Side-chain replacements in a nanobody designed against an endo-polygalacturonase

The target is an endo-polygalacturonase from Diabrotica virgifera virgifera.

Target sequence: MVFNGIKCTGSHGLSFSAGSNTNDHAKYATINNITFSNCELKDGAIGIHVKTKRGTGLITNVTYDHITMTGMQKDGIYINQDYGDVGNTTRDFQITNLKVSNVEGSIHGKGARAVHIVCNDKKCANWQWSNIDISGGAKDYCNFHPTGFDC

Starting nanobody, numbered sequentially along the chain: QVQLQESGGGLVQAGGSLKLSCTASGLTDDITAMGWFRQIARKKREFVASIGINSGRTNYLDSVKGRFIISRDDAKNTLYLQMNSLKPEDTAVYYCAALDDYPFSTDAELYDYWGQGTQVTVSS

Predicted starting complex, target first:
């Protein structure tokens, strides 16, 4: 699945989620082969947002390339394995082969972060990040470190 | 649309108690936390307490820990703040707020939805 040349103003950004807010019926899910390229985001909430909730699964072969984001109110890039504040970062979703390159822009919110990674490090692997230049906000946070990006 | 309405404010003597309520409508699956902020005159809104919608995890401003209790009734879509052992410095307009598409934060600028506020006045 390829999303090329997306232009958005005032949106939730380039986002997807996996899993459920409840424990009872969470099923194994697979998200594979998603590409966002040549996208421009203005005055939204979060620019790039990958979310996992309760459940198990695989998110793999996801690419963000040539993304411009300006005036984001919240985070620039947020990869969150505890989306919905469900109690821990030990989610069973694997996030592998996440490529992020040529991302530039700015964030507006003073308490927000340009890069924010909340990951179960046993479930995250092969993240190749390069050429990330997002200004503004508070310090980055990464509990998992992509190759090619110094958090 | 998300709408928040506070009630329960008023005048109370120091050492007394009040219970604030916030009724919510239009909450979506992307609302991750709700909380209370307070504002004195022309100062920035100060974080008071929050509760995670799914986890029930609570966070408190240090100066209110042990005195204030945040809770939520899922069936009524109502957020509460039980305020005990009130002090004159607790005098403020109290706001209910909801956080969309983002984890817990004490930063008011990140909260997306706000009520109109309810006045709490604590006399000495």
């Amino acid at each position: 699945m390829v999303f090329n040349g997306i232009k958005c103003t005032g949106s939730h950004g380039l986002s997807f989620s996996a899993g459920s807010n409840t424990n009872d019926h969470a099923k194994y899910a697979t998200i594979n082969n998603i590409t966002f390229s040549n996208c421009e985001l203005k005055d939204g909430a979060i620019g790039i947002h990958v979310k996992t909730k309760r459940g198990t699964g695989l998110i793999t072969n996801v690419t963000y390339d040539h993304i411009t984001m300006t005036g984001m109110q919240k985070d620039g890039i947020y990869i969150n394995q505890d989306y919905g504040d469900v109690g821990n970062t030990t989610r069973d979703f694997q996030i592998t082969n996440l490529k992020v390159s040529n991302v530039e822009g700015s964030i507006h919110g003073k308490g927000a972060r340009a890069v924010h990674i909340v990951c179960n490090d046993k479930k995250c692997a092969n993240w190749q990040w390069s050429n990330i230049d997002i200004s503004g906000g508070a310090k980055d946070y990464c509990n998992f470190h992509p190759t090619g990006f110094d958090c | 649309q998300v709408q928040l309405q506070e009630s329960g404010g008023g005048l109370v003597q120091a050492g007394g108690s009040l219970k604030l309520s916030c009724t919510a409508s239009g909450l979506t699956d992307d609302i991750t936390a709700m909380g209370w902020f307070r504002q004195i005159a022309r100062k920035k809104r100060e974080f008071v307490a929050s509760i995670g919608i799914n986890s029930g995890r609570t966070n408190y401003l240090d100066s209110v820990k042990g005195r204030f209790i945040i809770s939520r009734d899922d069936a009524k879509n109502t957020l509460y703040l039980q305020m005990n052992s009130l002090k004159p410095e607790d005098t403020a307009v109290y706001y209910c707020a909801a956080l969309d598409d983002y984890p817990f934060s004490t930063d008011a600028e990140l909260y997306d939805y706000w009520g109109q506020g309810t006045q709490v006045t604590v006399s000495s």

All structures and binding effects described here are computed estimates that only experiments could confirm.

Mutant 1 introduces D29L into CDR1 of the starting nanobody, where D29 only grazes the target's N21. Predicted affinity increases, and this mutant becomes the template, the best design so far and the basis for further replacements. L29 has no stable target contact, so the gain is probably indirect. In CDR3, E109 now lies against the target's K110 and hydrogen-bonds to its backbone, and L110 reaches the target's A112, while binder D30 and N54 lose hydrogen bonds.

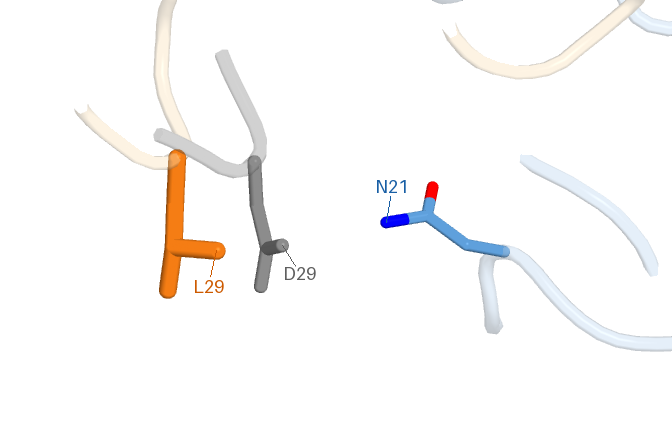
D29L near target N21, with the old side chain in gray, the new one in orange and target residues in blue. Dashes in these pictures mark polar contacts in a single prediction; a bond that most other predictions lack is treated as absent in the text.

Mutant 2 carries N54L in CDR2, where the asparagine sits at the margin of target residues N21, G84 and V86. The replacement is predicted to be neutral and is not kept. Leucine rests against the target's N21, Y83 and G84, and a hydrogen bond to the backbone of target D85 passes from binder S55 to R57. The added nonpolar contact seems to bring no net benefit.

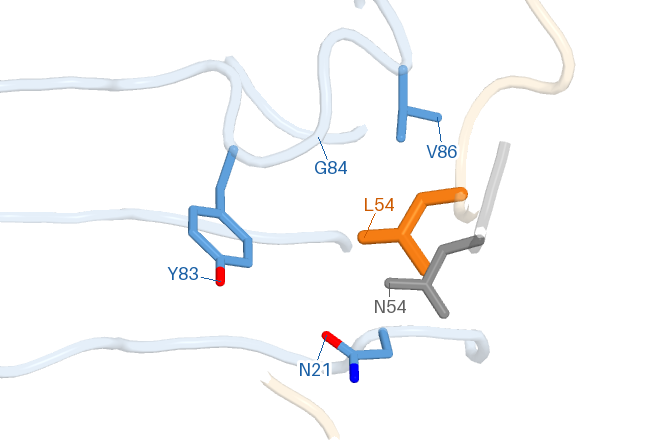
N54L with target N21, Y83, G84 and V86.

Mutant 3 combines T32V, L99D and Y111N. In the template, T32 leans on the target's Y83, while L99 and Y111 brush its K74 and Q73, respectively. The modelled interaction gets much weaker, and the set is discarded. No reliable binding arrangement emerges. Since L99 and Y111 have so little target contact, they may matter by supporting the shape of CDR3, but the three effects cannot be separated.

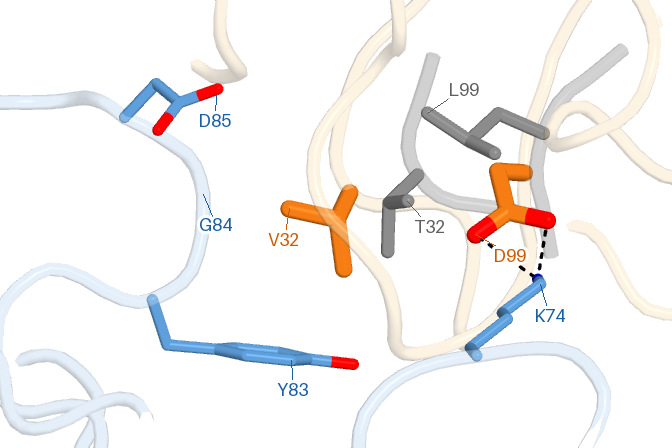
T32V and L99D with target K74, Y83, G84 and D85.

In mutant 4, E109A shortens a CDR3 glutamate that lies against the target's K110 and hydrogen-bonds to that residue's backbone; its own backbone bonds to target Q73. Predicted affinity decreases, so E109 stays. Alanine keeps no lasting contact, and binder D107 no longer rests on target G111. A methyl group presumably lacks the reach and polarity to hold this loop of the target.

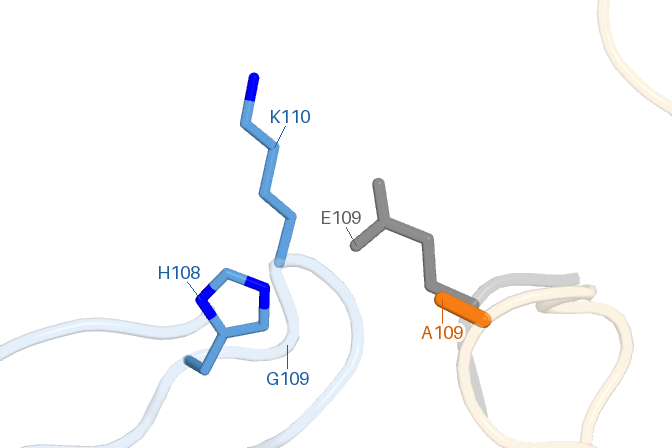
E109A beside target H108, G109 and K110.

Mutant 5 places E109N at the same position, again removing the glutamate that engages the target's Q73 and K110. The replacement is predicted to be deleterious, leaving the template unchanged. Asparagine can form hydrogen bonds, yet it finds no consistent partner. Polarity alone thus appears insufficient in this template, and glutamate's length, its negative charge near a lysine, or both may be needed.

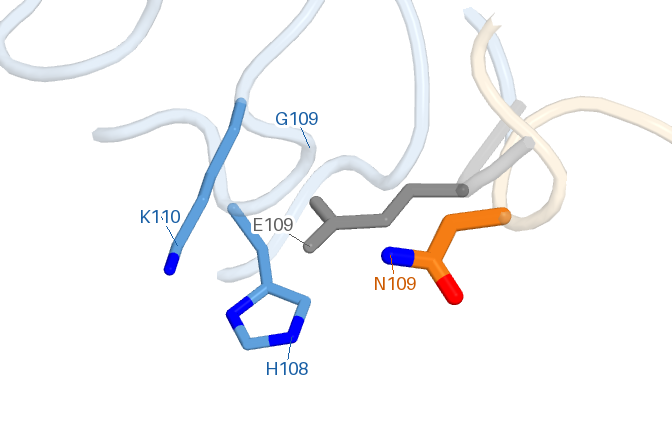
E109N beside target H108, G109 and K110.

Mutant 6 pairs N54Y with L110F. N54 has only marginal contact with the target's N21, G84 and V86, whereas L110 sits against its K74 and A112. The modelled interaction gets stronger, and both replacements enter the template. Y54 lies against target N21 and forms a backbone hydrogen bond with target R54. F110 covers the target's K74, G111 and A112, and its backbone bonds to K74. Binder Y102 gains a hydrogen bond to target H116, although E109 lets go of target K110. The broad rings plausibly cover more surface, but their separate contributions are unresolved.

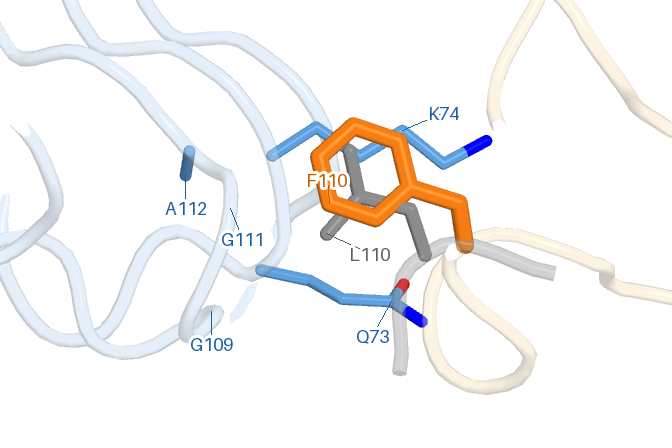
L110F among target Q73, K74, G109, G111 and A112.

Mutant 7 contains R57S, D101S and Y102G. R57 forms a salt bridge with the target's D85. D101 forms one with target K51, touches H12 and hydrogen-bonds to H49 and Y83. Y102 nestles among the target's I46, K74, D75 and Y78, with hydrogen bonds to D75 and H116. Predicted affinity decreases sharply, and the template stands. The nanobody cannot be placed with confidence, probably because complementary charges and a well-surrounded ring disappear together.

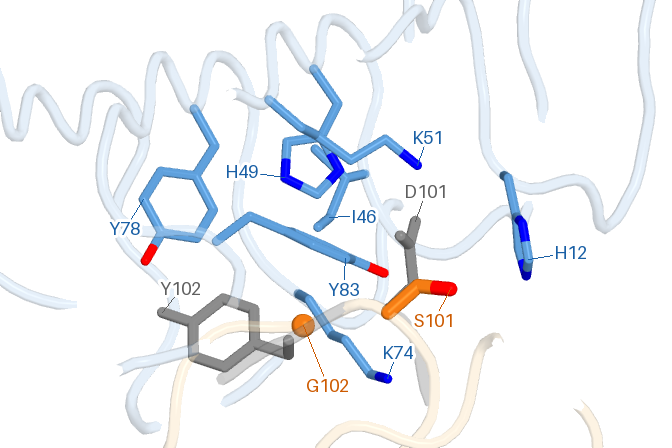
D101S and Y102G laid onto the template's pose, with target H12, I46, H49, K51, K74, Y78 and Y83.

In mutant 8, D112Q replaces a CDR3 aspartate that forms a salt bridge with the target's K74. The modelled interaction is essentially unchanged, and D112 is retained. Glutamine hydrogen-bonds to the same lysine, while binder D100 takes over the salt bridge. This compensation may explain why the charge at position 112 is dispensable.

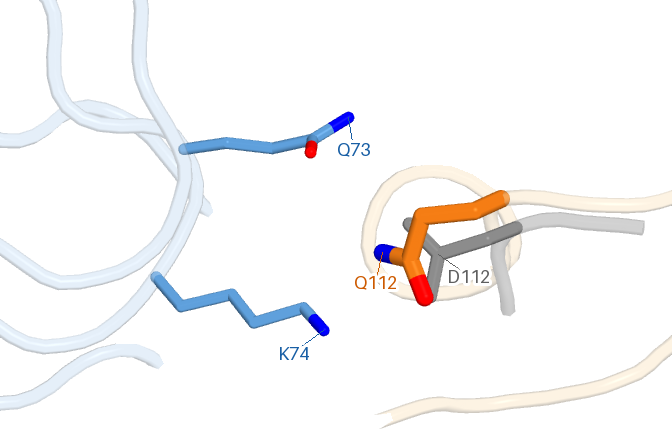
D112Q with target Q73 and K74.

Mutant 9 brings together Y54N, Y102R and F110L. The three rings contact, in turn, the target's N21, its surface around I46, D75 and Y78, and its patch of K74, G111 and A112. The combination is predicted to be strongly deleterious and is dropped. It yields no dependable model of the complex. An earlier template accommodates N54 and L110, so suspicion falls on R102, which puts a flexible positive side chain beside target K74, though it is not tested alone.

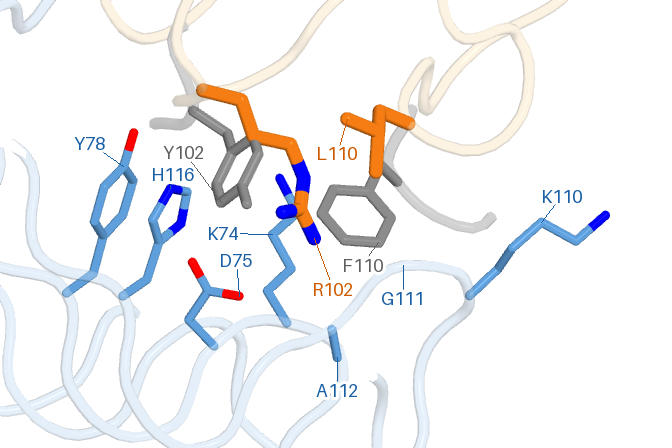
Y102R and F110L with target K74, D75, Y78, K110, G111, A112 and H116.

Mutant 10 has the single replacement F110N, removing the ring that spans the target's K74, G111 and A112. A large decrease in predicted affinity follows, and F110 stays. Asparagine preserves the backbone hydrogen bond and some contact with target K74 but does not reach the other two residues. Binder Y102 also loses its bond to target H116. The site appears to need a bulky nonpolar side chain to cover the lysine's hydrocarbon stem and the small residues nearby.

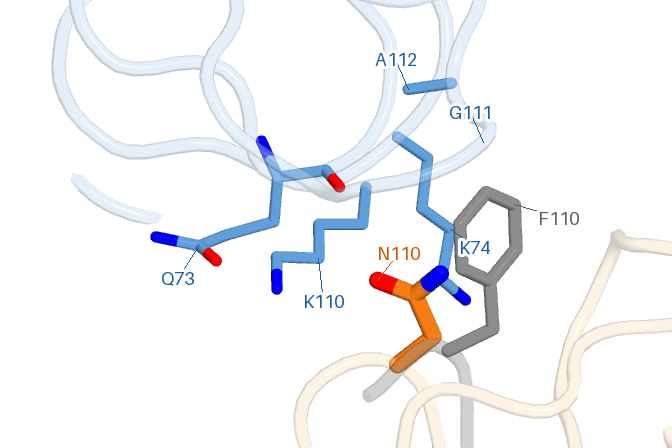
F110N with target Q73, K74, K110, G111 and A112.

Mutant 11 combines L29D, A108V and E109D. L29 skims the target's N21, A108 has no regular partner, and E109 now offers only a backbone hydrogen bond to target Q73. Overall the set is predicted to be neutral, and it is not adopted. D29 bonds to target N21 through its backbone, V108 remains uninvolved, and D109 makes only slight contact with Q73. Shortening residue 109 may cost little because the charge is kept, or because its contacts with target K110 are already absent from this template.

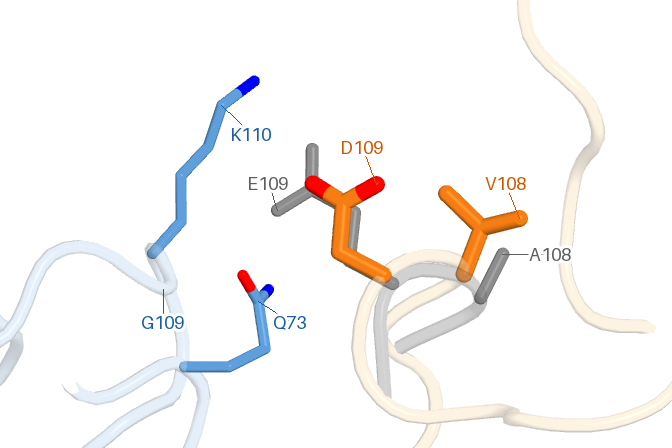
E109D and A108V near target Q73, G109 and K110.

Mutant 12 carries R57N, Y102G and P103S. R57 pairs with the target's D85, Y102 fills the space by its I46, K74, D75 and Y78, and P103 also touches Y78. The modelled interaction becomes far weaker, so none of these is carried forward. No convincing complex is obtained. Besides removing a salt bridge and a ring, the set puts glycine and serine where tyrosine and a rigid proline stood, which could loosen CDR3.

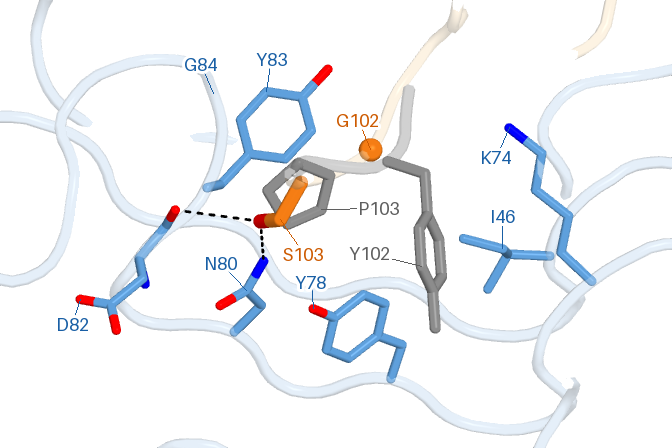
Y102G and P103S with target I46, K74, Y78, Y83 and neighbouring residues.

Mutant 13 introduces S55I, R57L and D100V. S55 touches the target's V86, R57 holds its D85 by a salt bridge and a hydrogen bond, and D100 hydrogen-bonds to its H12 and, through the backbone, K74. Predicted affinity decreases, and the template is kept. I55 contacts target D85 and V86, but L57 disengages and V100 retains only the backbone bond. The extra nonpolar contact apparently fails to repay the lost polar interactions.

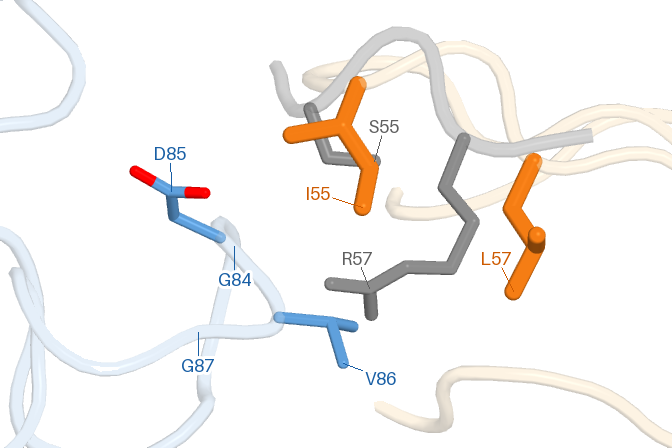
S55I and R57L along target G84, D85, V86 and G87.

Mutant 14 consists of D101N, Y102M and D107S. D101 engages the target's H12, H49, K51 and Y83, Y102 occupies the adjoining site by target Y78, and D107 hydrogen-bonds to the backbone of target G111. These replacements are predicted to be highly deleterious together and are set aside. The position of the nanobody becomes uncertain. Asparagine cannot form the salt bridge, and methionine lacks tyrosine's ring and hydroxyl, so similar size may not suffice here.

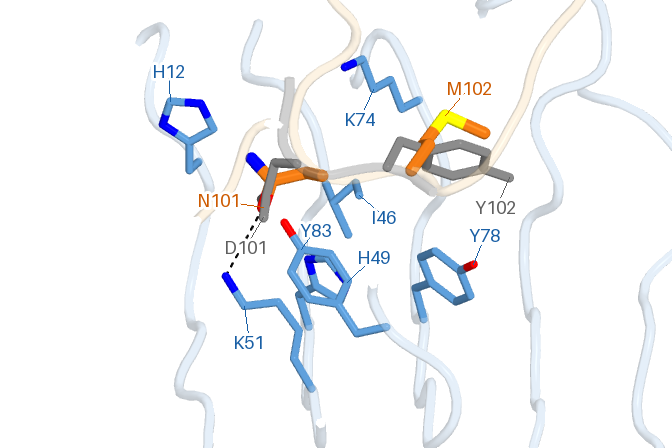
D101N and Y102M with target H12, I46, H49, K51, K74, Y78 and Y83.

In mutant 15, R57K, L99F and D100Y replace the partner of target D85, a leucine at the fringe of target K74, and an aspartate bonded to target H12 and K74. Predicted affinity decreases greatly, and the template is unaltered. No trustworthy binding mode is found. Mutant 13 still docks without R57 or D100, which suggests that adjacent new rings crowd CDR3 or the interface, although the lysine may contribute.

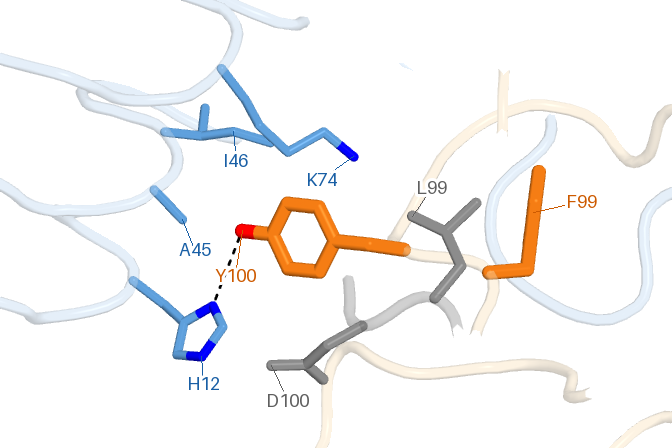
D100Y and L99F near target H12, A45, I46 and K74.

Mutant 16 joins L29D, P103Y and F104L. L29 is marginally in touch with the target's N21, P103 rests on its Y78, and F104 has no persistent target contact. The combination is predicted to be beneficial and becomes the template. Y103 lies against target H116, while the backbones of D29 and L104 hydrogen-bond to target N21 and D85, respectively. Binder E109 now touches target G109 and bonds to the backbones of target K110 and G111. R57 loses its salt bridge, and Y102 its bond to H116. A reseating of CDR3 may underlie the gain, but no single replacement can be credited.

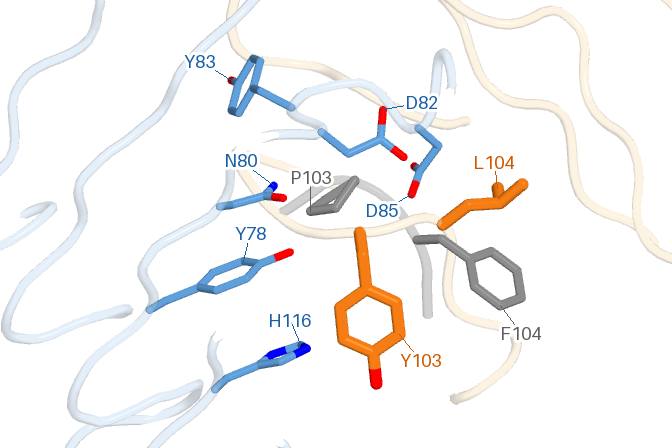
P103Y and F104L with target Y78, N80, D82, Y83, D85 and H116.

Mutant 17 pairs S55T with F110Q. S55 contacts the target's D85 and V86, and F110 covers its K74, G111 and A112. The modelled interaction gets markedly weaker, and neither replacement is kept. T55 touches only V86. Q110 hydrogen-bonds to target K74 and K110 but loses the ring's surface contacts, and binder E109 releases the target loop. New bonds from binder D30 to target K51 and Y83 evidently do not compensate. The resemblance to F110N suggests that losing the ring matters, although S55T may add to the effect.

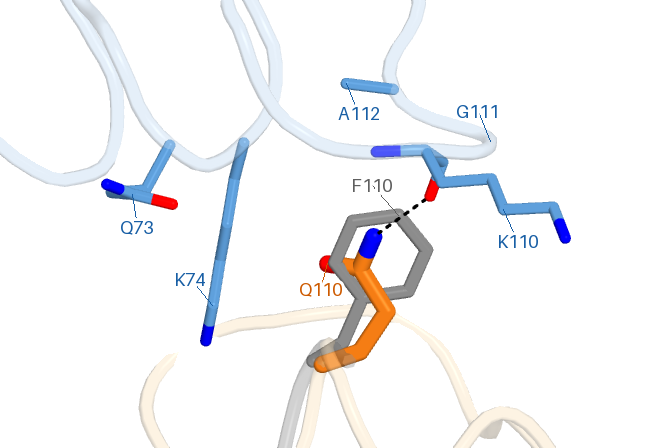
F110Q with target Q73, K74, K110, G111 and A112.

Mutant 18 carries Y54N, Y103H and L104Y. Y54 engages the target's N21, T22 and R54, Y103 lies against its H116, and the backbone of L104 bonds to its D85. Predicted affinity decreases steeply, so the template is retained. N54 contacts target N21, G84 and V86, H103 shifts to target Y78, and Y104 has no stable partner. Binder R57 regains its salt bridge, but E109 loses target G109 and K110. The nanobody seems to slip toward its starting arrangement, an effect not attributable to any one replacement.

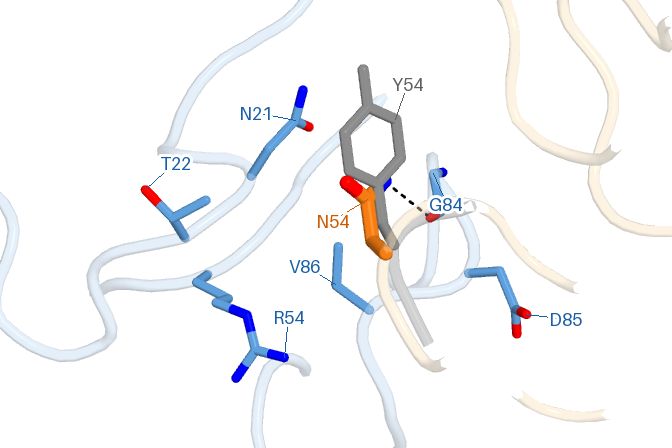
Y54N with target N21, T22, R54, G84, D85 and V86.

Mutant 16 is the best design overall, with a confidently modelled interface and much higher predicted affinity than the starting nanobody. It differs from the start by N54Y, P103Y, F104L and L110F, position 29 having returned to aspartate.

Final nanobody sequence: QVQLQESGGGLVQAGGSLKLSCTASGLTDDITAMGWFRQIARKKREFVASIGIYSGRTNYLDSVKGRFIISRDDAKNTLYLQMNSLKPEDTAVYYCAALDDYYLSTDAEFYDYWGQGTQVTVSS

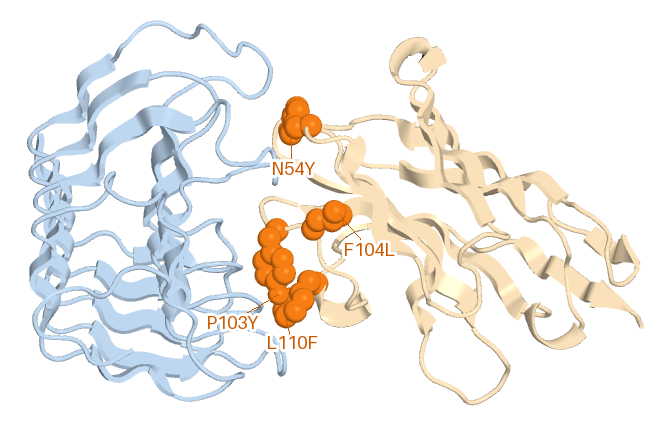
The final complex, with the target in pale blue, the binder in pale orange and side chains that differ from the start as orange spheres.

Against this target, the predictions favor a CDR3 that combines acidic and aromatic side chains. Binder D101 complements the target's K51, H49 and Y83, and Y102 supplies a ring and hydroxyl among its I46, K74, D75 and Y78, although both are tested only in combinations. Position 110 favors a large nonpolar side chain, preferably phenylalanine, over the target's K74, G111 and A112. Position 109 favors an acid, with glutamate able to reach the backbone of target K110 and G111.

Around this core, the preferred design has tyrosines at binder positions 54 and 103, facing target N21 and H116, and leucine at 104, all supported by combined replacements. It keeps R57 by target D85 and D100 by target H12. Position 29 accommodates aspartate or leucine, and 112 tolerates glutamine. The predictions argue against polar amides at 110, alanine or asparagine at 109, and combinations that remove Y102, neutralize D101 or disturb L99 and its neighbours.